Substitutions in a minibinder against a PemK/MazF family toxin

The target is a type II toxin-antitoxin system PemK/MazF family toxin from Actinomadura rubrisoli.

Target sequence: MAGFRRGGRGRLAPVRRGEVWIVGSRVSGRDQYVLIVGNDLLVESLGSVITVGVEAGEAFAGASMVTVQLTQPFEGTVRAHWVTTVRKDRFERMVGMVDRHTMDVVDAALRAALDL

Starting binder sequence: MRDIPLPPRERRIFRRLRRRLRRRHGGVLTESAFDSVTPEERAAGDVLWDAFKARGLNPLTDLINALIA

Predicted structure:
């Protein structure tokens, strides 16, 4: 029974807000990073998780109200307008956590992206 | 179904990939169709991934949704 690594079934570690994950693209070999921004209760209860996209590497394409620079868990950029739901079975590997102060900036970027 | 604004080469790659997948899966694609893409199809997917990102689209979802449509 060891080796359950797929989302939704056999997942051993909790999936929650602030986690950065690699998710499987079934049509491309590119790594896609996502940041979980969904409410923890919804993450627990639904089969899909509300996320925003994350790109690894140095920030580019101009700072905007919807981009947030990361240094943790790696150097990268959150794109708050890349909001999507991702099925739990597509979550492959947890990379790390975004710190609380950076998540406050992400919250502001989400409000800007959604006009809230 | 929707007109994705890709350059001509990438649009041909897109149509070829979609046609291959549709032939293998009985003409209609669902998300499960993408569980078994071949290395050649994945290489085409990489080209399209980069093209979608270059156009400001979210390739994680927009590419799959476009192929399914």
């Amino acid at each position: 029974m060891a080796g359950f690594r797929r989302g939704g079934r056999g997942r051993l570690a909790p999936v929650r807000r602030g986690e950065v994950w690699i998710v499987g693209s079934r049509v491309s070999g590119r790594d896609q990073y996502v940041l979980i921004v969904g409410n923890d209760l919804l993450v627990e209860s639904l089969g899909s998780v509300i996320t925003v996209g994350v790109e690894a590497g140095e920030a580019f394409a101009g700072a905007s109200m919807v981009t947030v620079q990361l240094t943790q868990p790696f150097e990268g950029t959150v794109r708050a307008h890349w909001v999507t739901t991702v099925r739990k079975d597509r979550f492959e590997r947890m990379v790390g956590m975004v710190d609380r102060h950076t998540m406050d900036v992400v919250d502001a970027a989400l409000r800007a992206a959604l006009d809230l | 179904m929707r007109d994705i604004p890709l350059p001509p080469r990438e649009r041909r790659i897109f149509r070829r990939l979609r046609r291959r997948l549709r032939r293998r899966h009985g003409g209609v694609l669902t998300e499960s169709a993408f569980d078994s893409v071949t290395p050649e199809e994945r290489a085409a997917g990489d080209v399209l991934w980069d093209a979608f990102k270059a156009r400001g689209l979210n390739p994680l979802t927009d590419l799959i949704n476009a192929l399914i449509a």

Every structure and effect reported here is a computed prediction, and none is measured.

Step 1. Gly56 to Val changes a binder loop residue that only grazes the target's Trp82. Given this substitution, the variant is expected to fall far short of the baseline (the best design so far, here the starting one) in binding the target. No reliable pose emerges, so contacts cannot explain the result. Glycine can adopt backbone angles that valine tolerates poorly, and this loop may need them. Gly56 stays.

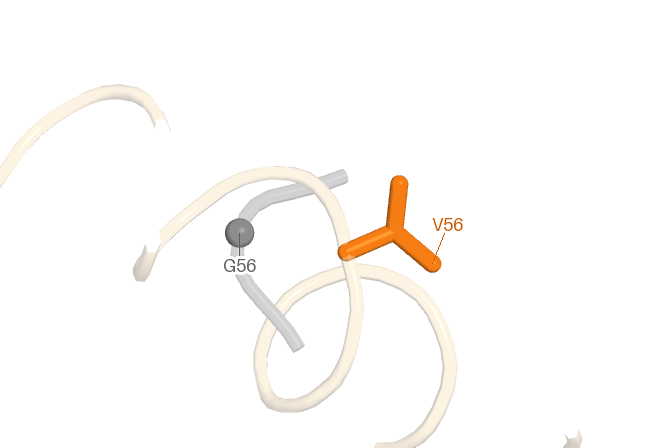
Gly56 to Val, with the variant laid onto the earlier design's pose and no target residue near enough to draw; close-ups show the old side chain in gray, the new one in orange and target residues in blue. The close-ups each come from a single predicted structure, whose polar contacts are dashed; the description keeps to bonds found in a majority of the models.

Step 2. Gly45 to Leu adds a side chain in the binder's third helix, where the glycine lightly brushes the target's Val27 and Ser28. With leucine in place, the target is predicted to be engaged far worse than by the baseline. The complex has no dependable geometry. Possibly the helix lies too close to this target loop to leave room for leucine. Gly45 is kept.

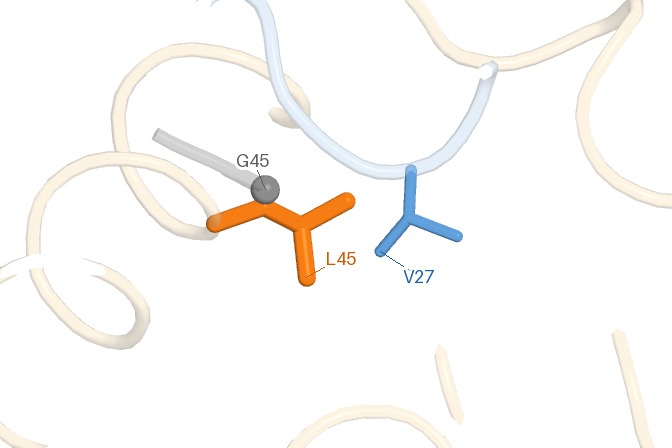
Gly45 to Leu, beside the target's Val27.

Step 3. Asp46 to Trp replaces a third-helix residue that hydrogen-bonds to the target's Ser28 and the backbone of Gly29, and rests against Arg30. The prediction flags a possible large affinity loss. The variant cannot be placed on the target with confidence. A bulky, neutral ring is probably a poor stand-in for a small acid that accepts hydrogen bonds next to an arginine. The baseline is unchanged.

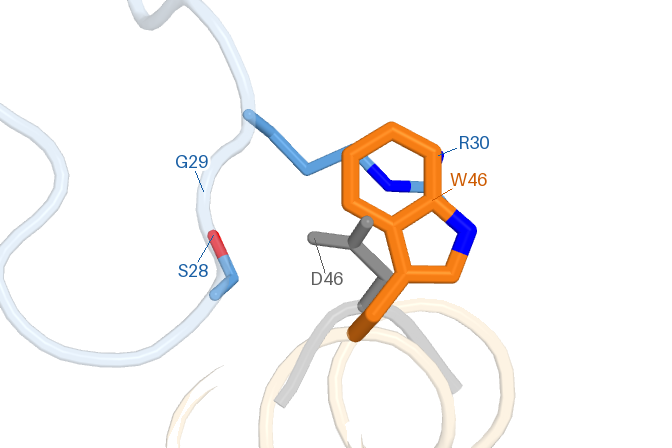
Asp46 to Trp, with the target's Ser28, Gly29 and Arg30.

Step 4. Ile64 to Glu puts an acid in the binder's fourth helix, where isoleucine packs against the target's Val27. Relative to the baseline, the substitution seems to strongly favor complex formation in the model. Glu64 forms salt bridges with the target's Arg26 and Arg90, and also lies against Arg26 and hydrogen-bonds to its backbone. The likely benefit is that a carboxylate pairs with two positive charges that isoleucine leaves unused.

Other contacts shift too. The binder's Arg42 and Asn58 gain hydrogen bonds to the target's Ser28 backbone and Gln32, respectively. The binder's Trp49 trades contact with the target's Ser28 for Asp31, and the binder's Asp46 loses its bond to Ser28. Glu64 is carried forward.

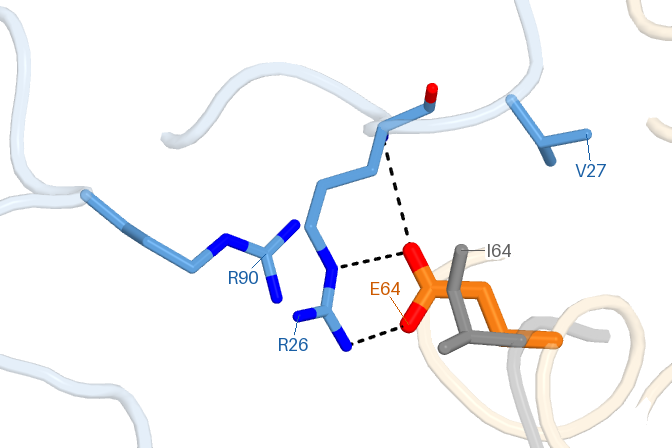
Ile64 to Glu, with the target's Arg26, Val27 and Arg90.

Step 5. Arg42 to Ile alters a third-helix residue that lies against the target's Ser28 and hydrogen-bonds to its backbone. Given isoleucine here, the variant is expected to surpass the baseline in binding the target. Ile42 gives up the hydrogen bond but packs against both Val27 and Ser28. Nonpolar cover for the target's valine appears to be worth more than that bond, and removing a positive charge near an arginine-rich loop may also help. Ile42 joins Glu64 in the baseline.

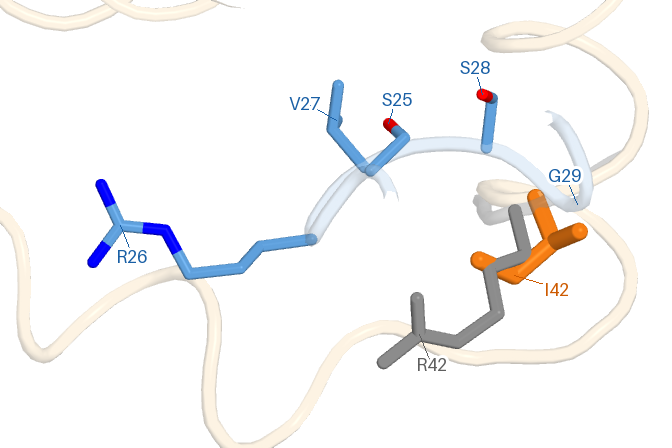
Arg42 to Ile, along the target loop from Ser25 to Gly29.

Step 6. Asp46 to Gln swaps an acid for a longer, neutral amide. In the current baseline, the aspartate hydrogen-bonds to the target's Gly29 backbone and both touches and forms a salt bridge with Arg30. With glutamine in place, the target is predicted to be engaged much less well. Gln46 still touches Arg30 and now meets Ser28, bonding to its backbone, but the salt bridge and the Gly29 bond are gone.

Among other shifts, the binder's Asp35 gains a salt bridge to the target's Arg26, while the binder's Glu64 and Leu67 lose packing against Arg26 and Val27, respectively. Together with step 3, this suggests that the site needs a short, negatively charged side chain. Asp46 stays.

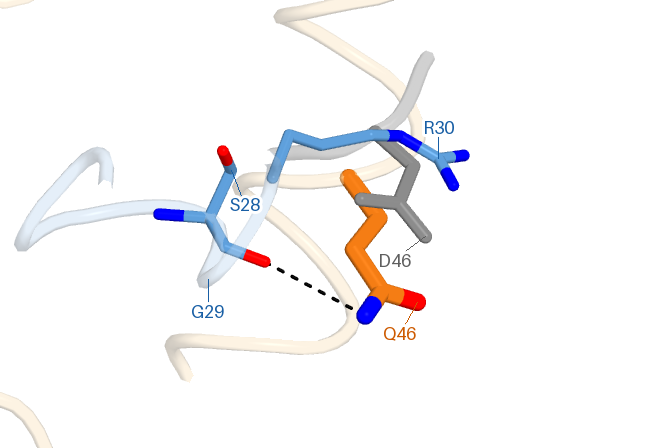
Asp46 to Gln, with the target's Ser28, Gly29 and Arg30.

Step 7. Phe34 to Trp enlarges an aromatic residue in the binder's second helix that rests on the target's Arg26 and Val27. The computed result points to a possible drop in affinity. Trp34 reaches the same two residues, while the binder's Glu31 stops packing against Arg26. The larger ring finds no new partner and may disturb a fit that already suits phenylalanine. Phe34 is retained.

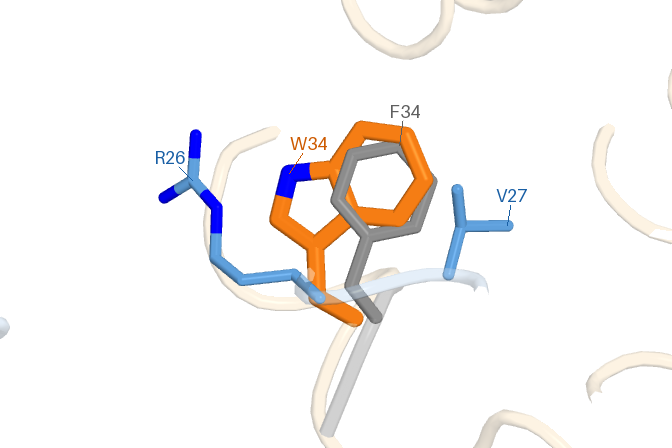
Phe34 to Trp, with the target's Arg26 and Val27.

Step 8. Glu41 to Ile makes a third-helix position nonpolar where the glutamate has only marginal contact with the target's Val27. Relative to the baseline, the substitution is predicted to disfavor complex formation. Ile41 is just as peripheral, and the binder's Glu31 loses its packing against the target's Arg26. The contacts explain little, though giving up a negative charge near a positive target surface could be costly. Glu41 stays.

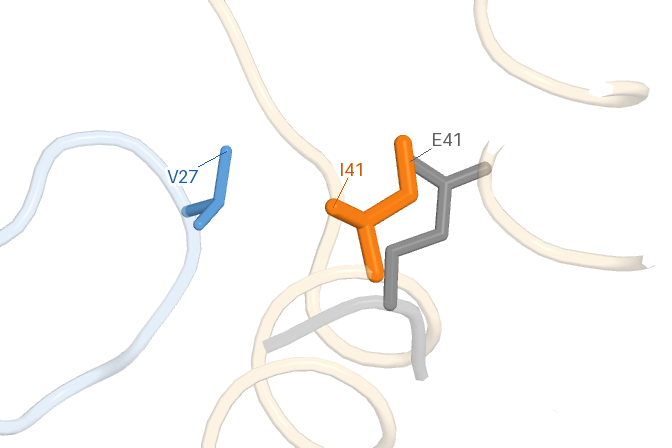
Glu41 to Ile, near the target's Val27.

Step 9. Glu31 to Gly removes a second-helix side chain that lies along the target's Arg26 and forms salt bridges with Arg26 and Arg87. Given this substitution, the variant is expected to bind far more weakly than the baseline. Gly31 hardly reaches Arg26, and both salt bridges disappear. Losing the charge pairs and the packing together probably accounts for the drop, and glycine may also loosen the helix. Glu31 is kept.

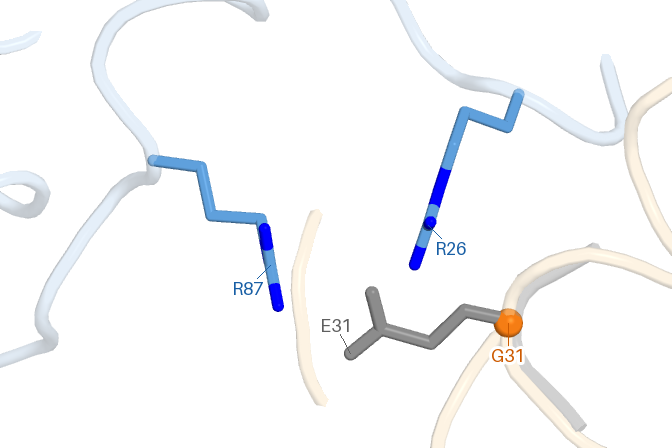
Glu31 to Gly, with the target's Arg26 and Arg87.

Step 10. Ile42 to Asn places a small polar residue where the binder's isoleucine covers the target's Val27 and Ser28. With asparagine there, modelled engagement of the target is far poorer than the baseline's. Asn42 hydrogen-bonds to the Val27 backbone and still touches Ser28, but no longer packs on the valine. The binder's Asp46 and Trp49 regain contact with Ser28, while its Glu31 and Trp49 lose packing against the target's Arg26 and Asp31, respectively. As in step 5, nonpolar contact seems to matter more here than a backbone hydrogen bond. Ile42 remains.

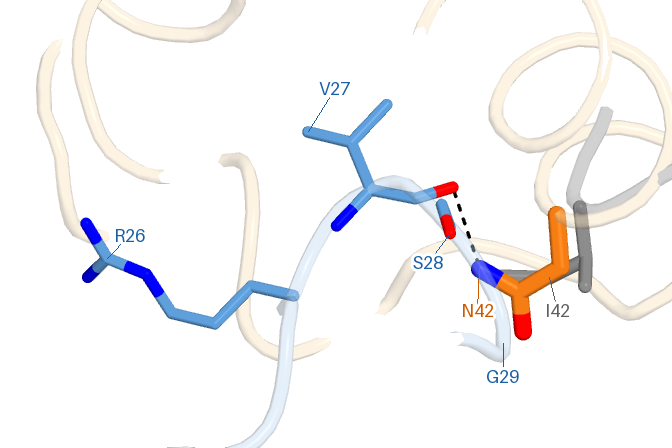
Ile42 to Asn, along the target loop from Arg26 to Gly29.

Step 11. Glu41 to Leu returns to the binder glutamate that skims the target's Val27. The substitution is flagged for a possible loss of predicted affinity. Leu41 makes no more contact than the glutamate does. The binder's Val37 picks up contact with Val27, but its Glu31 again stops packing against the target's Arg26. Neither nonpolar replacement builds a real contact at position 41, so the acid may be the more useful occupant. The baseline keeps Glu41.

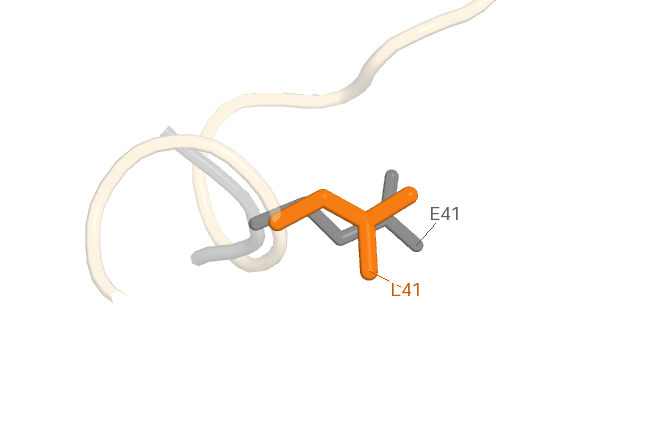
Glu41 to Leu, with no target residue close enough to be drawn.

Step 12. Leu60 to Tyr introduces a ring in the binder's fourth helix, where leucine sits against the target's Val23 and Gln32. Relative to the baseline, the substitution seems to strongly disfavor the modelled complex. Tyr60 keeps both contacts, extends to the target's Thr84, Val86 and Arg90, and hydrogen-bonds to Arg90. Among the shifts elsewhere, the binder's Asn58 moves its hydrogen bond from the target's Gln32 to Thr84, and the binder's Trp49 leaves the target's Asp31. More contact need not mean a better fit, and the ring may be pushing its neighbors out of position. Leu60 stays.

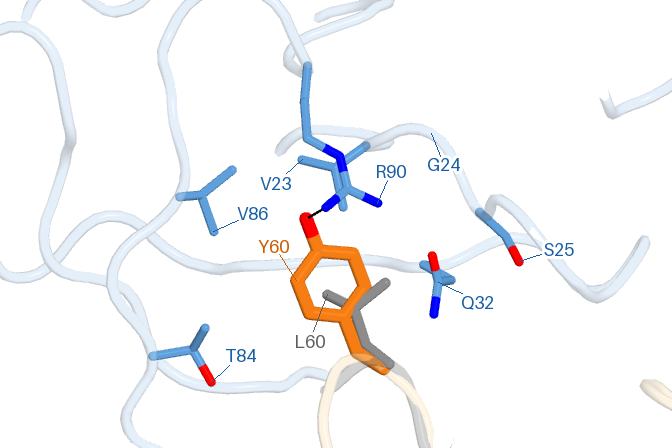
Leu60 to Tyr, among target residues including Val23, Gln32, Thr84, Val86 and Arg90.

Step 13. Lys53 to Arg changes the positive group on a third-helix residue that touches the target's Glu55 and forms a salt bridge with it. Given arginine here, the variant is expected to outdo the baseline in binding the target. Arg53 preserves the salt bridge and adds packing against the target's Trp82, although it comes close to the like charge of Arg79. Arginine's flat guanidinium group suits contact with aromatic rings, which plausibly outweighs that repulsion. Arg53 is carried forward with Ile42 and Glu64.

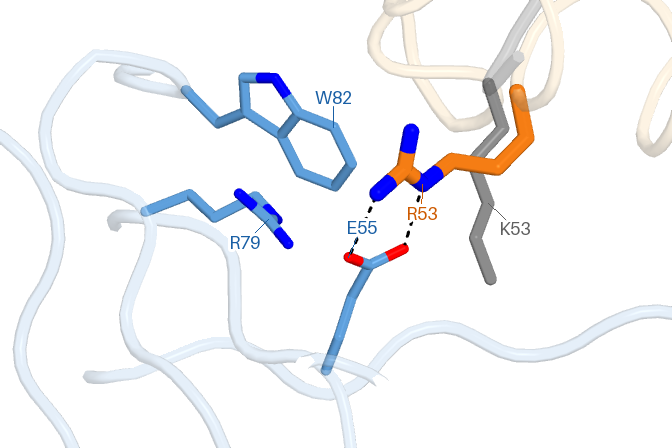
Lys53 to Arg, with the target's Glu55, Arg79 and Trp82.

Step 14. Leu60 to Phe puts a ring with no hydroxyl in place of the binder leucine that contacts the target's Val23 and Gln32. With phenylalanine in place, the target is predicted to be engaged worse than by the baseline. Phe60 adds contacts with the target's Val86 and Arg90, and the binder's Trp49 gains one with Ser28. The binder's Asn58, however, loses its hydrogen bond to Gln32, as it does with tyrosine. Both rings disrupt the same bond, which suggests that aromatic bulk is itself a problem here. Leu60 is retained.

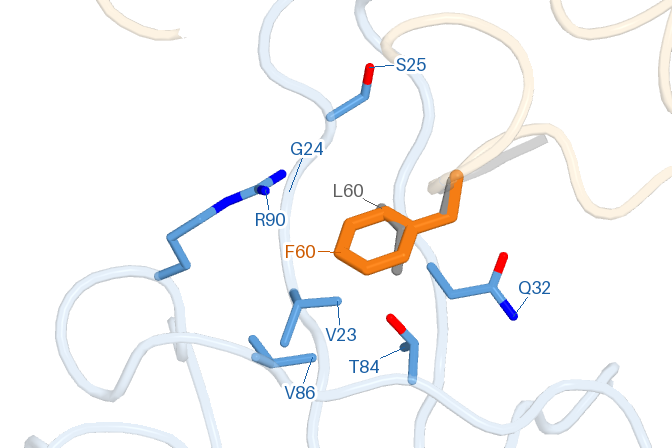
Leu60 to Phe, among target residues including Val23, Gln32, Val86 and Arg90.

Step 15. Glu31 to Asp shortens the binder acid that, in the current baseline, packs against the target's Arg26 and forms a salt bridge with it. The prediction signals a possible affinity loss. The aspartate makes salt bridges with the target's Arg26 and Arg87 but no longer packs against Arg26. The decline is milder than with glycine in step 9, suggesting that charge supplies part of this position's value and glutamate's length adds to it. Glu31 stays.

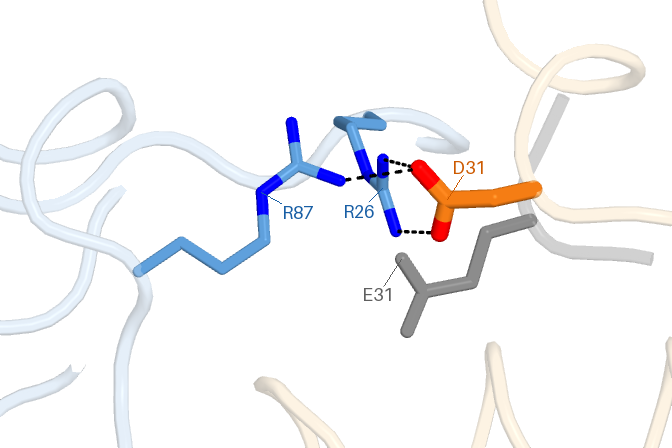
Glu31 to Asp, with the target's Arg26 and Arg87.

Step 16. Phe34 to Glu exchanges the binder ring lying on the target's Arg26 and Val27 for an acid. Relative to the baseline, the substitution seems to work against complex formation in the prediction. Glu34 only grazes Arg26 and forms no salt bridge. The binder's Glu31 also loses its salt bridge to Arg26, and its Ile42 comes off Val27. The ring probably helps seat the target loop in a way that an extra negative charge cannot replace. Phe34 is kept.

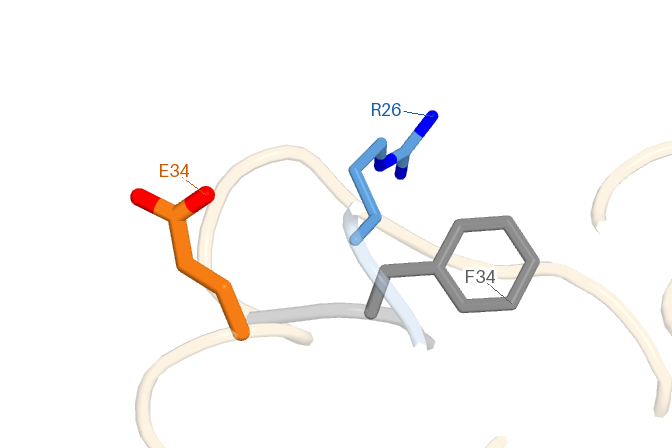
Phe34 to Glu, with the old binder laid onto the new pose and the target's Arg26 drawn.

The best design overall is the one from step 13, which carries Arg42 to Ile, Lys53 to Arg and Ile64 to Glu. It is predicted to bind far better than the starting design, and its interface is modelled with confidence.

Final binder sequence: MRDIPLPPRERRIFRRLRRRLRRRHGGVLTESAFDSVTPEEIAAGDVLWDAFRARGLNPLTDLENALIA

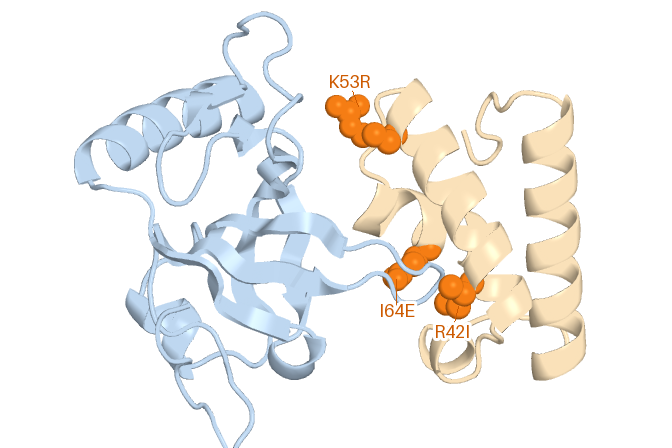
The whole final complex, with the target in pale blue, the binder in pale orange and the side chains that differ from the start as orange spheres.

Against this target, the predictions favor a binder that grips the loop from Ser25 to Arg30 with well-placed acids and nonpolar side chains. Binder Glu64 pairs with the target's Arg26 and Arg90 and brings the largest predicted gain. Binder Glu31 also meets Arg26, while the short Asp46 meets Arg30 and the Gly29 backbone. The target's Val27 is best covered by phenylalanine at binder position 34 and isoleucine at 42.

Away from that loop, the predictions favor arginine at binder position 53, against the target's Glu55 and Trp82, and leucine at 60, against Val23 and Gln32. The binder's Trp49, Asp50, Asn58, Pro59, Thr61, Leu63 and Leu67 also make contacts, but are not varied here.

The predictions argue against adding bulk at binder Gly45 or Gly56, placing larger rings at 34 or any ring at 60, and using polar side chains at 34 or 42. They also disfavor removing the acids at 31, 41 and 46, or shortening the one at 31. Throughout, they favor side chains that add a suitable contact while preserving their neighbors' fit.